User: What chemical problem does this site on the DUF86 domain-containing protein from Thermogladius pose?

Reply: Its helices expose tyrosines and aliphatic side chains among charged ones, so a binder must cover greasy surface while satisfying the polar groups around it. The starting design is a 64-residue minibinder. Every structure and effect described here comes from prediction, with no measurement of binding behind it.

User: These are the sequences.

Target: MSSLSLEDMLTSLKKLVDDFEEIIDFAKGIRYASDRKLIKGFIQRLSNALDKTSWLLEEYGKATTGDPLMLKYIQTYHAYLTMVTIPYLKDLLYEALFELEKKGFREECDDLRVLRDRISLFLKASVEV

Starting binder: MDRDIREEIFDLWSDFKDRFDPFTDRFSDDGDDDLEARRKFDQVLDEFIDFLAKDRRRSRRARR

Modelled complex:
């Protein structure tokens, strides 16, 4: 797979940040959900966003040449995603899991724990760098 | 992270991107006046990244 141009990388990061901001808004309400379909929809949306994140962060690590200001702006989007947006989502998932388990959504909570664990691995890797 | 600090960061990010996203098309084609704008933009980016890294760690001590 070939490396992304800096313009394509910035465009992808912008879209991913927008996706996560929408997911955060969704996550704020998911602990109140009583509809299994709503919870499954959230899981699907989050799973898709995490798959894109895995791919994009690999490409980000390869980005070493190009306009220095463009690189730094890309770094700013990356920092917002990894230091603010994704950590907030992790906290919202802990809150949601606490409430949804009480309601008996066992299968959905198992899926959410897998996604939470994926998030924790992303955050651990970014802190250790 | 304290909830109030997170909301402040979201507001700062929104203001930041509204201000600076339109300028990304102009990074590659400029004279001396654009060099000063690029220098200021570079400085703002450094300060914002530092803010995100430092402020996040300090907010852990505000829990009580």
């Amino acid at each position: 797979m070939s490396s992304l141009s800096l313009e394509d990388m910035l465009t992808s990061l912008k879209k991913l940040v927008d996706d996560f901001e929408e997911i955060i808004d969704f996550a704020k309400g998911i602990r109140y959900a009583s509809d299994r379909k709503l919870i499954k929809g959230f899981i699907q949306r989050l799973s898709n966003a995490l798959d894109k994140t895995s791919w994009l962060l690999e490409e980000y690590g390869k980005a070493t040449t190009g306009d220095p200001l463009m690189l730094k702006y890309i770094q700013t989007y990356h920092a917002y995603l990894t230091m603010v947006t994704i950590p907030y989502l992790k906290d919202l998932l802990y809150e949601a899991l606490f409430e949804l388990e009480k309601k008996g959504f066992r299968e959905e909570c198992d899926d959410l724990r897998v996604l939470r664990d994926r998030i924790s691995l992303f955050l651990k890797a970014s802190v250790e760098v | 992270m304290d909830r109030d600090i997170r909301e402040e960061i979201f507001d700062l990010w929104s203001d930041f991107k509204d201000r600076f996203d339109p300028f990304t098309d102009r990074f590659s084609d400029d004279g001396d006046d654009d060099l000063e704008a690029r220098r200021k933009f570079d400085q703002v980016l450094d300060e914002f990244i530092d803010f995100l890294a430092k402020d996040r760690r300090r907010s852990r001590r505000a829990r009580r």

Each candidate mutates the parent sequence, the best binder so far. What does F16G+R56Y do?

Reply: Phe16, in the binder's first helix, rests on target Tyr73 and Thr76; Arg56, in its second, lies against target Met83. The pair is expected to hurt. No reliable binding mode emerges, perhaps because glycine removes a ring and loosens the helix, though either mutation could be responsible.

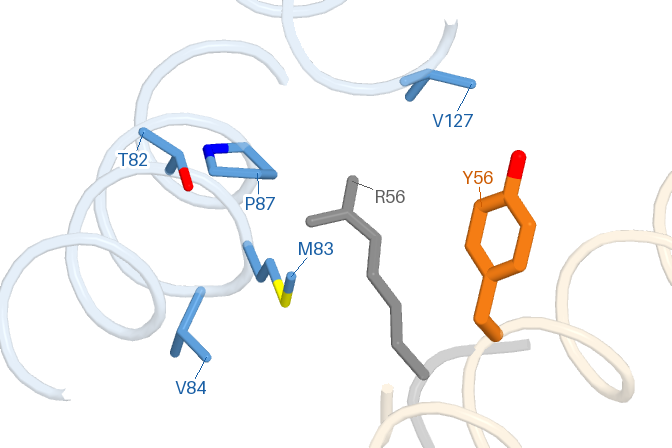
R56Y laid onto the parent's pose near target Met83 and Val84, with the old side chain gray, the new one orange and target residues blue. These views use one predicted model apiece and draw its polar contacts as dashes; the text counts only contacts that most of the models share.

User: What about D42S+L45S, in the second helix?

Reply: Asp42 forms a salt bridge with target Lys72, and Leu45 touches target Lys72, Tyr73 and Thr76. Little change is expected, so the parent stays. Ser42 loses the bridge, but Ser45 hydrogen-bonds to Thr76 and binder Thr24 to target Lys14, which may compensate.

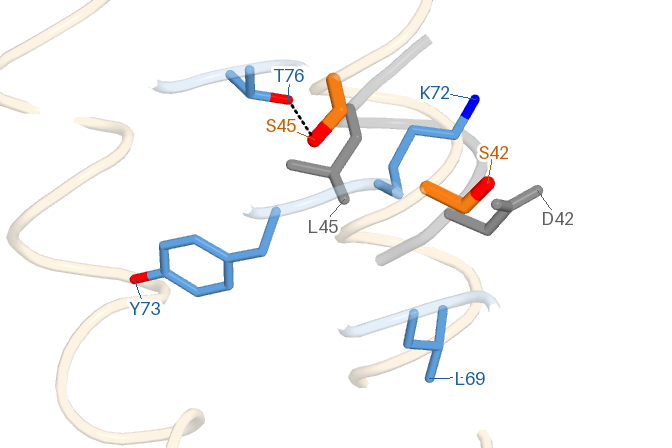
D42S+L45S beside target Leu69, Lys72, Tyr73 and Thr76.

User: And F16Q+R38L?

Reply: Phe16 covers target Tyr73 and Thr76, while Arg38, in the second helix, pairs with target Asp67 and touches Leu69. This candidate is expected to hurt, and its placement is uncertain. Losing Phe16 again suggests that the ring matters, without isolating it.

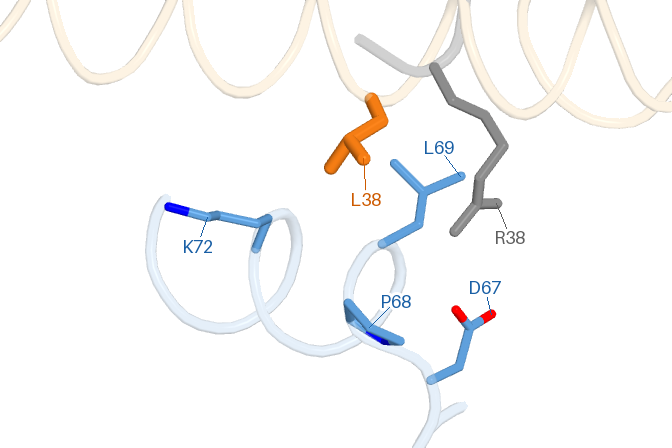
R38L near target Asp67 and Leu69.

User: What happens with T24F?

Reply: Thr24, in the loop between the binder's helices, contacts target Leu10 and Tyr73. The mutation is expected to help and enters the parent sequence. Phe24 spans target Leu69, Met70 and Tyr73, probably covering a hydrophobic patch too broad for threonine.

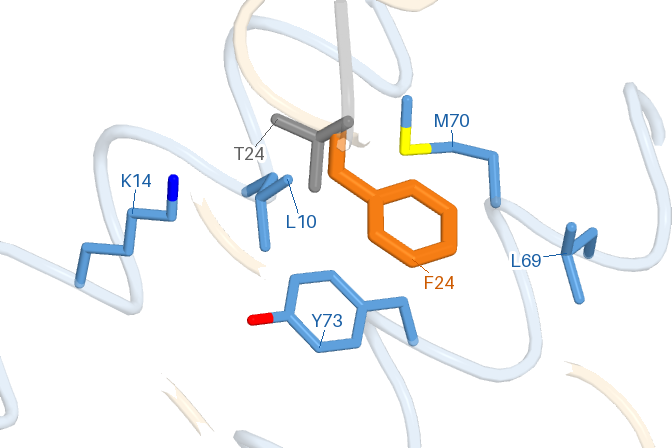
T24F among target Leu10, Leu69, Met70 and Tyr73.

User: How does W13F+I49L fare?

Reply: Trp13, in the first helix, sits against target Tyr77 and Tyr80; Ile49, in the second, meets target Gln75 and Thr76. Together the mutations are expected to hurt. Both replacements keep those partners, so the direct contacts offer no explanation, although binder Phe10, Phe16 and Phe24 lose some packing.

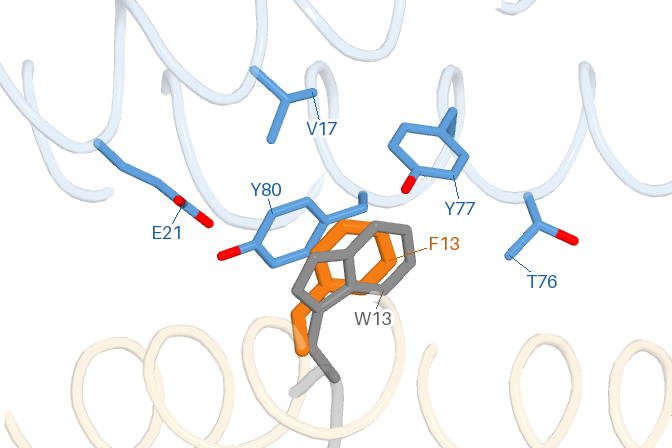
W13F beside target Tyr77 and Tyr80.

User: Take F20V+R56F.

Reply: Phe20, in the first helix, leans on target Tyr73, and Arg56 on target Met83. The combination is expected to hurt, leaving no dependable pose. Valine's shorter reach and weaker helix preference could contribute, as could the ring at 56.

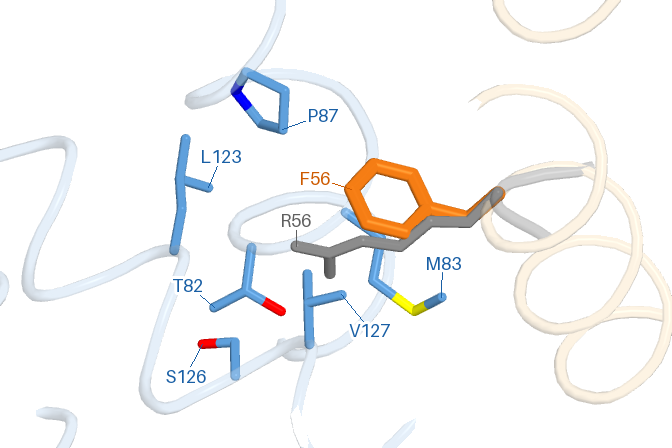
R56F near target Met83 and Pro87.

User: What does L45S do alone?

Reply: Leu45 now contacts target Lys72 and Tyr73. Serine is expected to hurt here. It keeps only Lys72, without the Thr76 hydrogen bond seen earlier. Lost hydrophobic cover may therefore go uncompensated, but the earlier neutral result involved both D42S and a different parent.

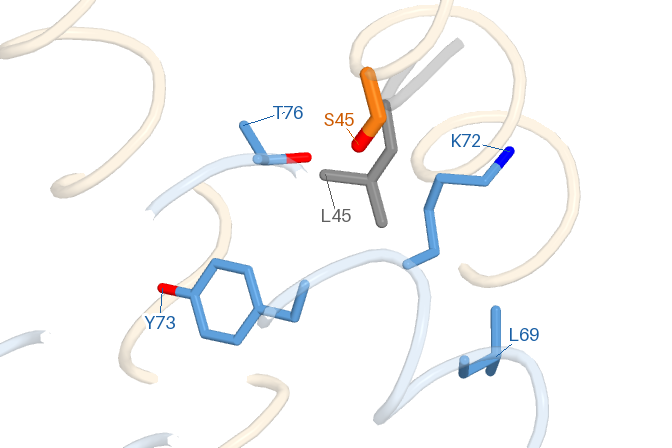
L45S beside target Lys72, Tyr73 and Thr76.

User: How about D21V+R56I?

Reply: Asp21, in the first helix, bridges to target Lys14 and hydrogen-bonds with Tyr73 and Tyr77; Arg56 touches target Met83. These mutations are expected to hurt badly. No trustworthy complex results, plausibly because valine's side chain cannot serve that polar network, though R56I may share the blame.

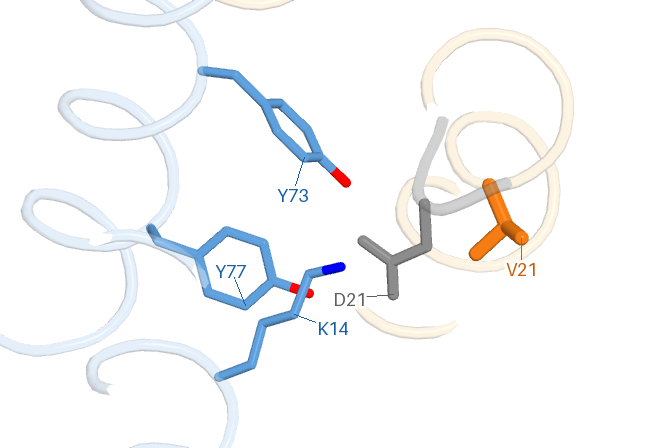
D21V laid onto the parent's pose near target Lys14, Tyr73 and Tyr77.

User: And F10L+K17E, both in the first helix?

Reply: Phe10 nestles against target Tyr80 and Tyr88, while Lys17 only grazes target Asp18, Glu21, Tyr73 and Tyr77. The pair is expected to hurt severely, with no clear docking position. Glutamate may repel the target's nearby acids, and leucine may fit the tyrosines poorly.

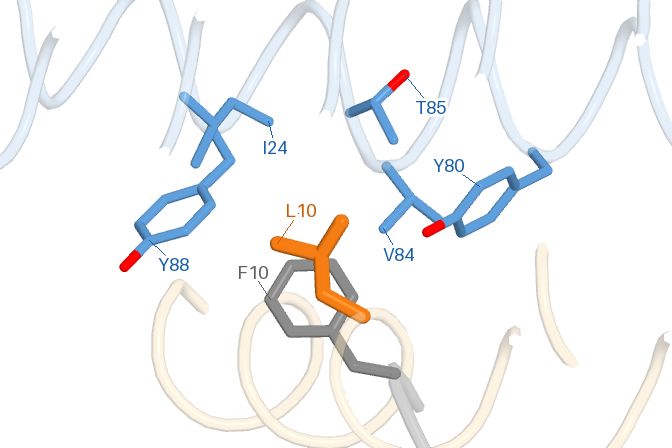
F10L near target Ile24, Tyr80 and Tyr88.

User: What of F10Y+R56K?

Reply: Phe10 touches target Tyr80 and Tyr88, and Arg56 target Met83. Though conservative, the changes are expected to hurt. Tyr10 merely brushes Tyr80 and Lys56 finds no lasting partner, so lost packing at either site could explain it.

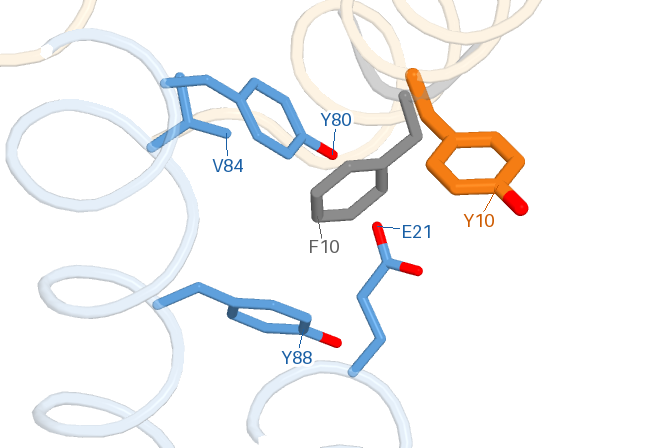
F10Y near target Tyr80 and Tyr88.

User: Consider D21E+L52H.

Reply: Asp21 links target Lys14, Tyr73 and Tyr77; Leu52, in the second helix, covers target Ala79 and Tyr80. This is expected to hurt greatly, and the binder's position becomes uncertain. Glutamate may overshoot the network despite keeping the charge, or histidine may suit the greasy patch poorly.

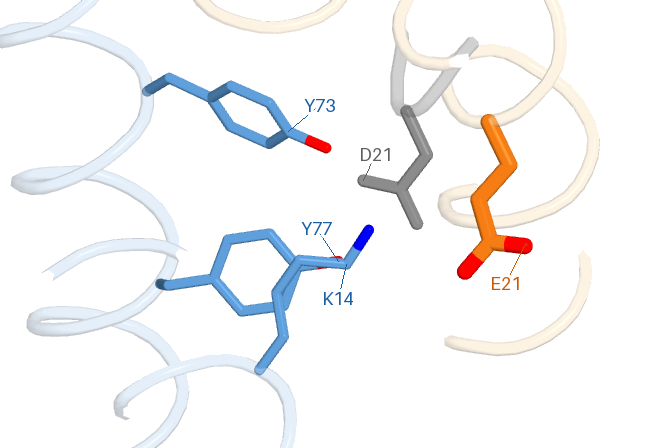
D21E near target Lys14, Tyr73 and Tyr77.

User: What comes of F10M+W13F?

Reply: Phe10 contacts target Tyr80 and Tyr88, and Trp13 target Tyr77 and Tyr80. The pair is expected to help, and both carry forward. Phe13 retains its partners, while Met10 keeps its own and adds target Glu21 and Ile24. A flexible, unbranched chain may reach where rings and leucine cannot, but neither mutation is isolated.

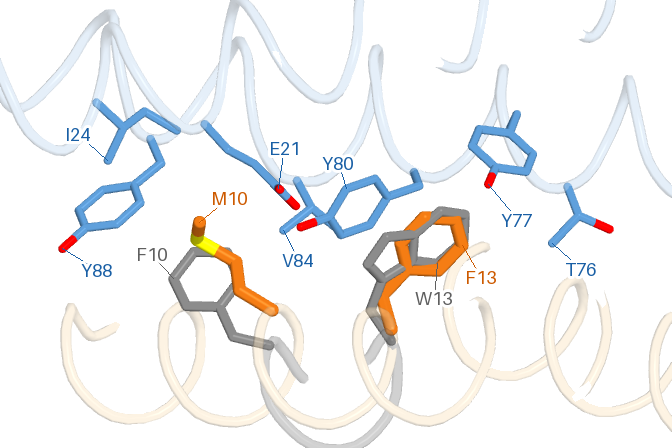
F10M+W13F among target Glu21, Ile24, Tyr77, Tyr80 and Tyr88.

User: And L52A?

Reply: Leu52 lies on target Ala79 and Tyr80. Trimming it is expected to hurt badly, and no convincing pose remains. Since alanine favors helices, missing hydrophobic bulk is the likelier cause.

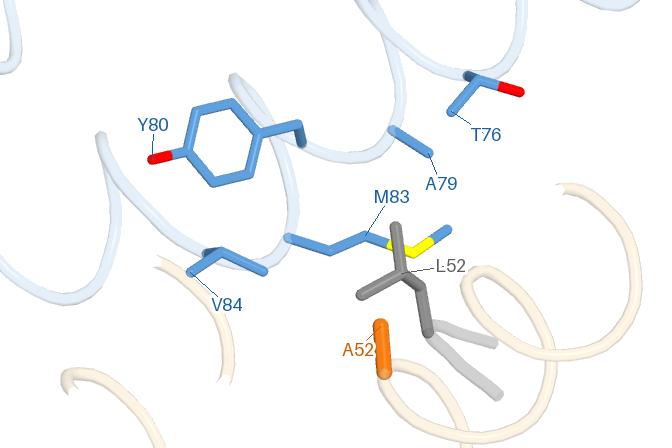
L52A near target Ala79, Tyr80 and Met83.

User: How does I49L+D55Y do?

Reply: Ile49 meets target Gln75 and Thr76; Asp55, further along that helix, has no consistent partner. The candidate is expected to help and becomes the parent sequence. Leu49 keeps the same contacts, and Tyr55 skims target Met83 and Val84. Extra hydrophobic cover may contribute, but such small changes leave the cause unclear. W13F and I49L, unfavorable together earlier, now coexist, so context seems to matter.

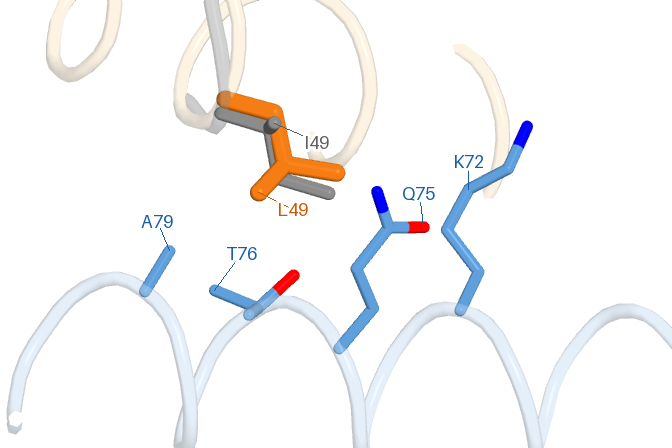
I49L beside target Gln75 and Thr76.

User: What about D42G+L52P?

Reply: Asp42 touches target Leu69 and bridges to Lys72, while Leu52 now contacts target Ala79 and Met83. The mutations are expected to hurt severely. Gly42 hardly reaches the target, Pro52 has no stable contact, and binder Arg56 loses Met83. Both replacements strip packing and probably destabilize the helix.

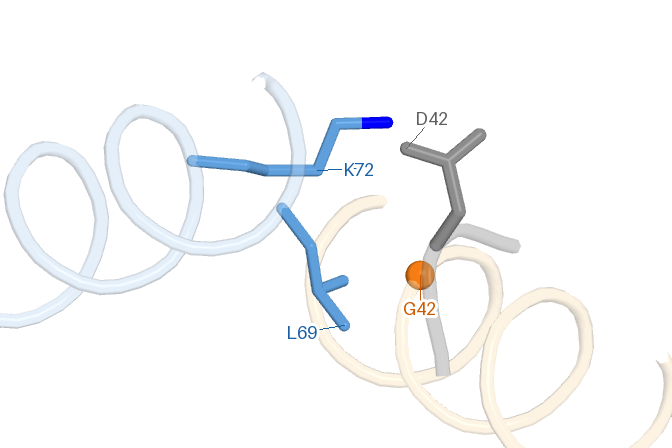
D42G near target Leu69 and Lys72.

User: And L52I?

Reply: Leu52 rests on target Ala79 and Met83. Its isomer is expected to hurt. Ile52 keeps both and adds target Tyr80, so the contacts do not explain this; branching near the backbone may suit the helix less well.

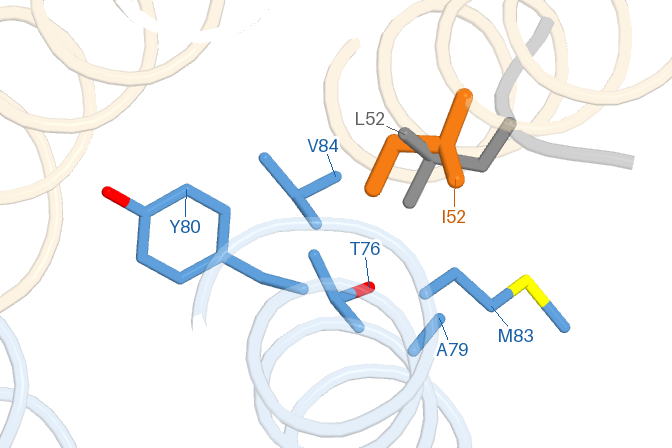
L52I beside target Ala79, Tyr80 and Met83.

User: What does R38E do?

Reply: Arg38 pairs with target Asp67 and touches Leu69. Reversing the charge is expected to make little difference, and the parent is retained. Glu38 still touches Leu69, suggesting that the lost salt bridge contributes little.

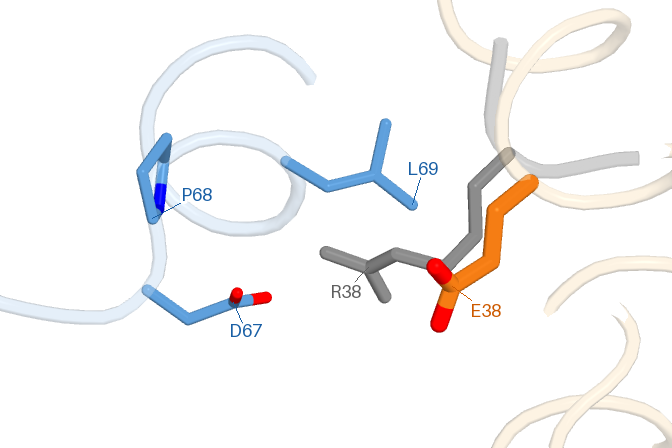
R38E near target Asp67 and Leu69.

User: How about K17R+F27H?

Reply: Lys17 now bridges to target Asp18 and Glu21 and touches Tyr77; Phe27, in the loop, rests on target Asp67. This pair is expected to help and is kept. Arg17 holds Asp18 and hydrogen-bonds to Tyr77 and the backbone of target Lys14, while His27 has no persistent contact. Arginine's extra donors may explain the gain, though F27H could contribute and binder Asp21 trades its Lys14 salt bridge for a backbone hydrogen bond.

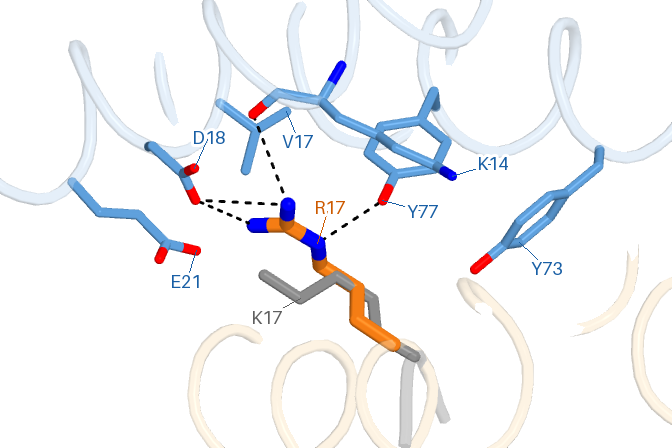
K17R among target Lys14, Asp18, Glu21 and Tyr77.

User: Which design comes out best overall?

Reply: That last candidate, carrying F10M+W13F+K17R+T24F+F27H+I49L+D55Y. It is predicted to be far better than the start, with a confidently modelled interface.

Final binder: MDRDIREEIMDLFSDFRDRFDPFFDRHSDDGDDDLEARRKFDQVLDEFLDFLAKYRRRSRRARR

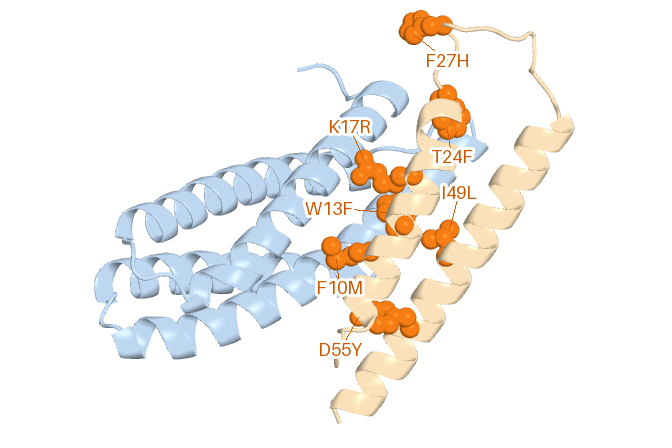
The final complex, with the target pale blue, the binder pale orange and side chains that differ from the start as orange spheres.

User: So what does this target want from a binder?

Reply: The predictions favor hydrophobic cover bordered by well-placed polar groups. Single mutations give the clearest evidence: phenylalanine at binder position 24 over target Leu69, Met70 and Tyr73; leucine at 45 against target Lys72 and Tyr73; and leucine at 52 by target Ala79.

Paired mutations more tentatively favor binder Met10 and Phe13 around target Tyr80, rings at 16 and 20 near target Tyr73, and Leu49, Tyr55 and Arg56 along the target stretch from Thr76 to Val84. They also favor binder Arg17 and Asp21 for the polar network around target Lys14, Asp18 and Tyr77. Position 38 tolerates either charge.

The predictions argue against shrinking Leu52 or swapping it for isoleucine and, less certainly, against an acid at 17, replacing Asp21, or putting glycine or proline in the binder's helices.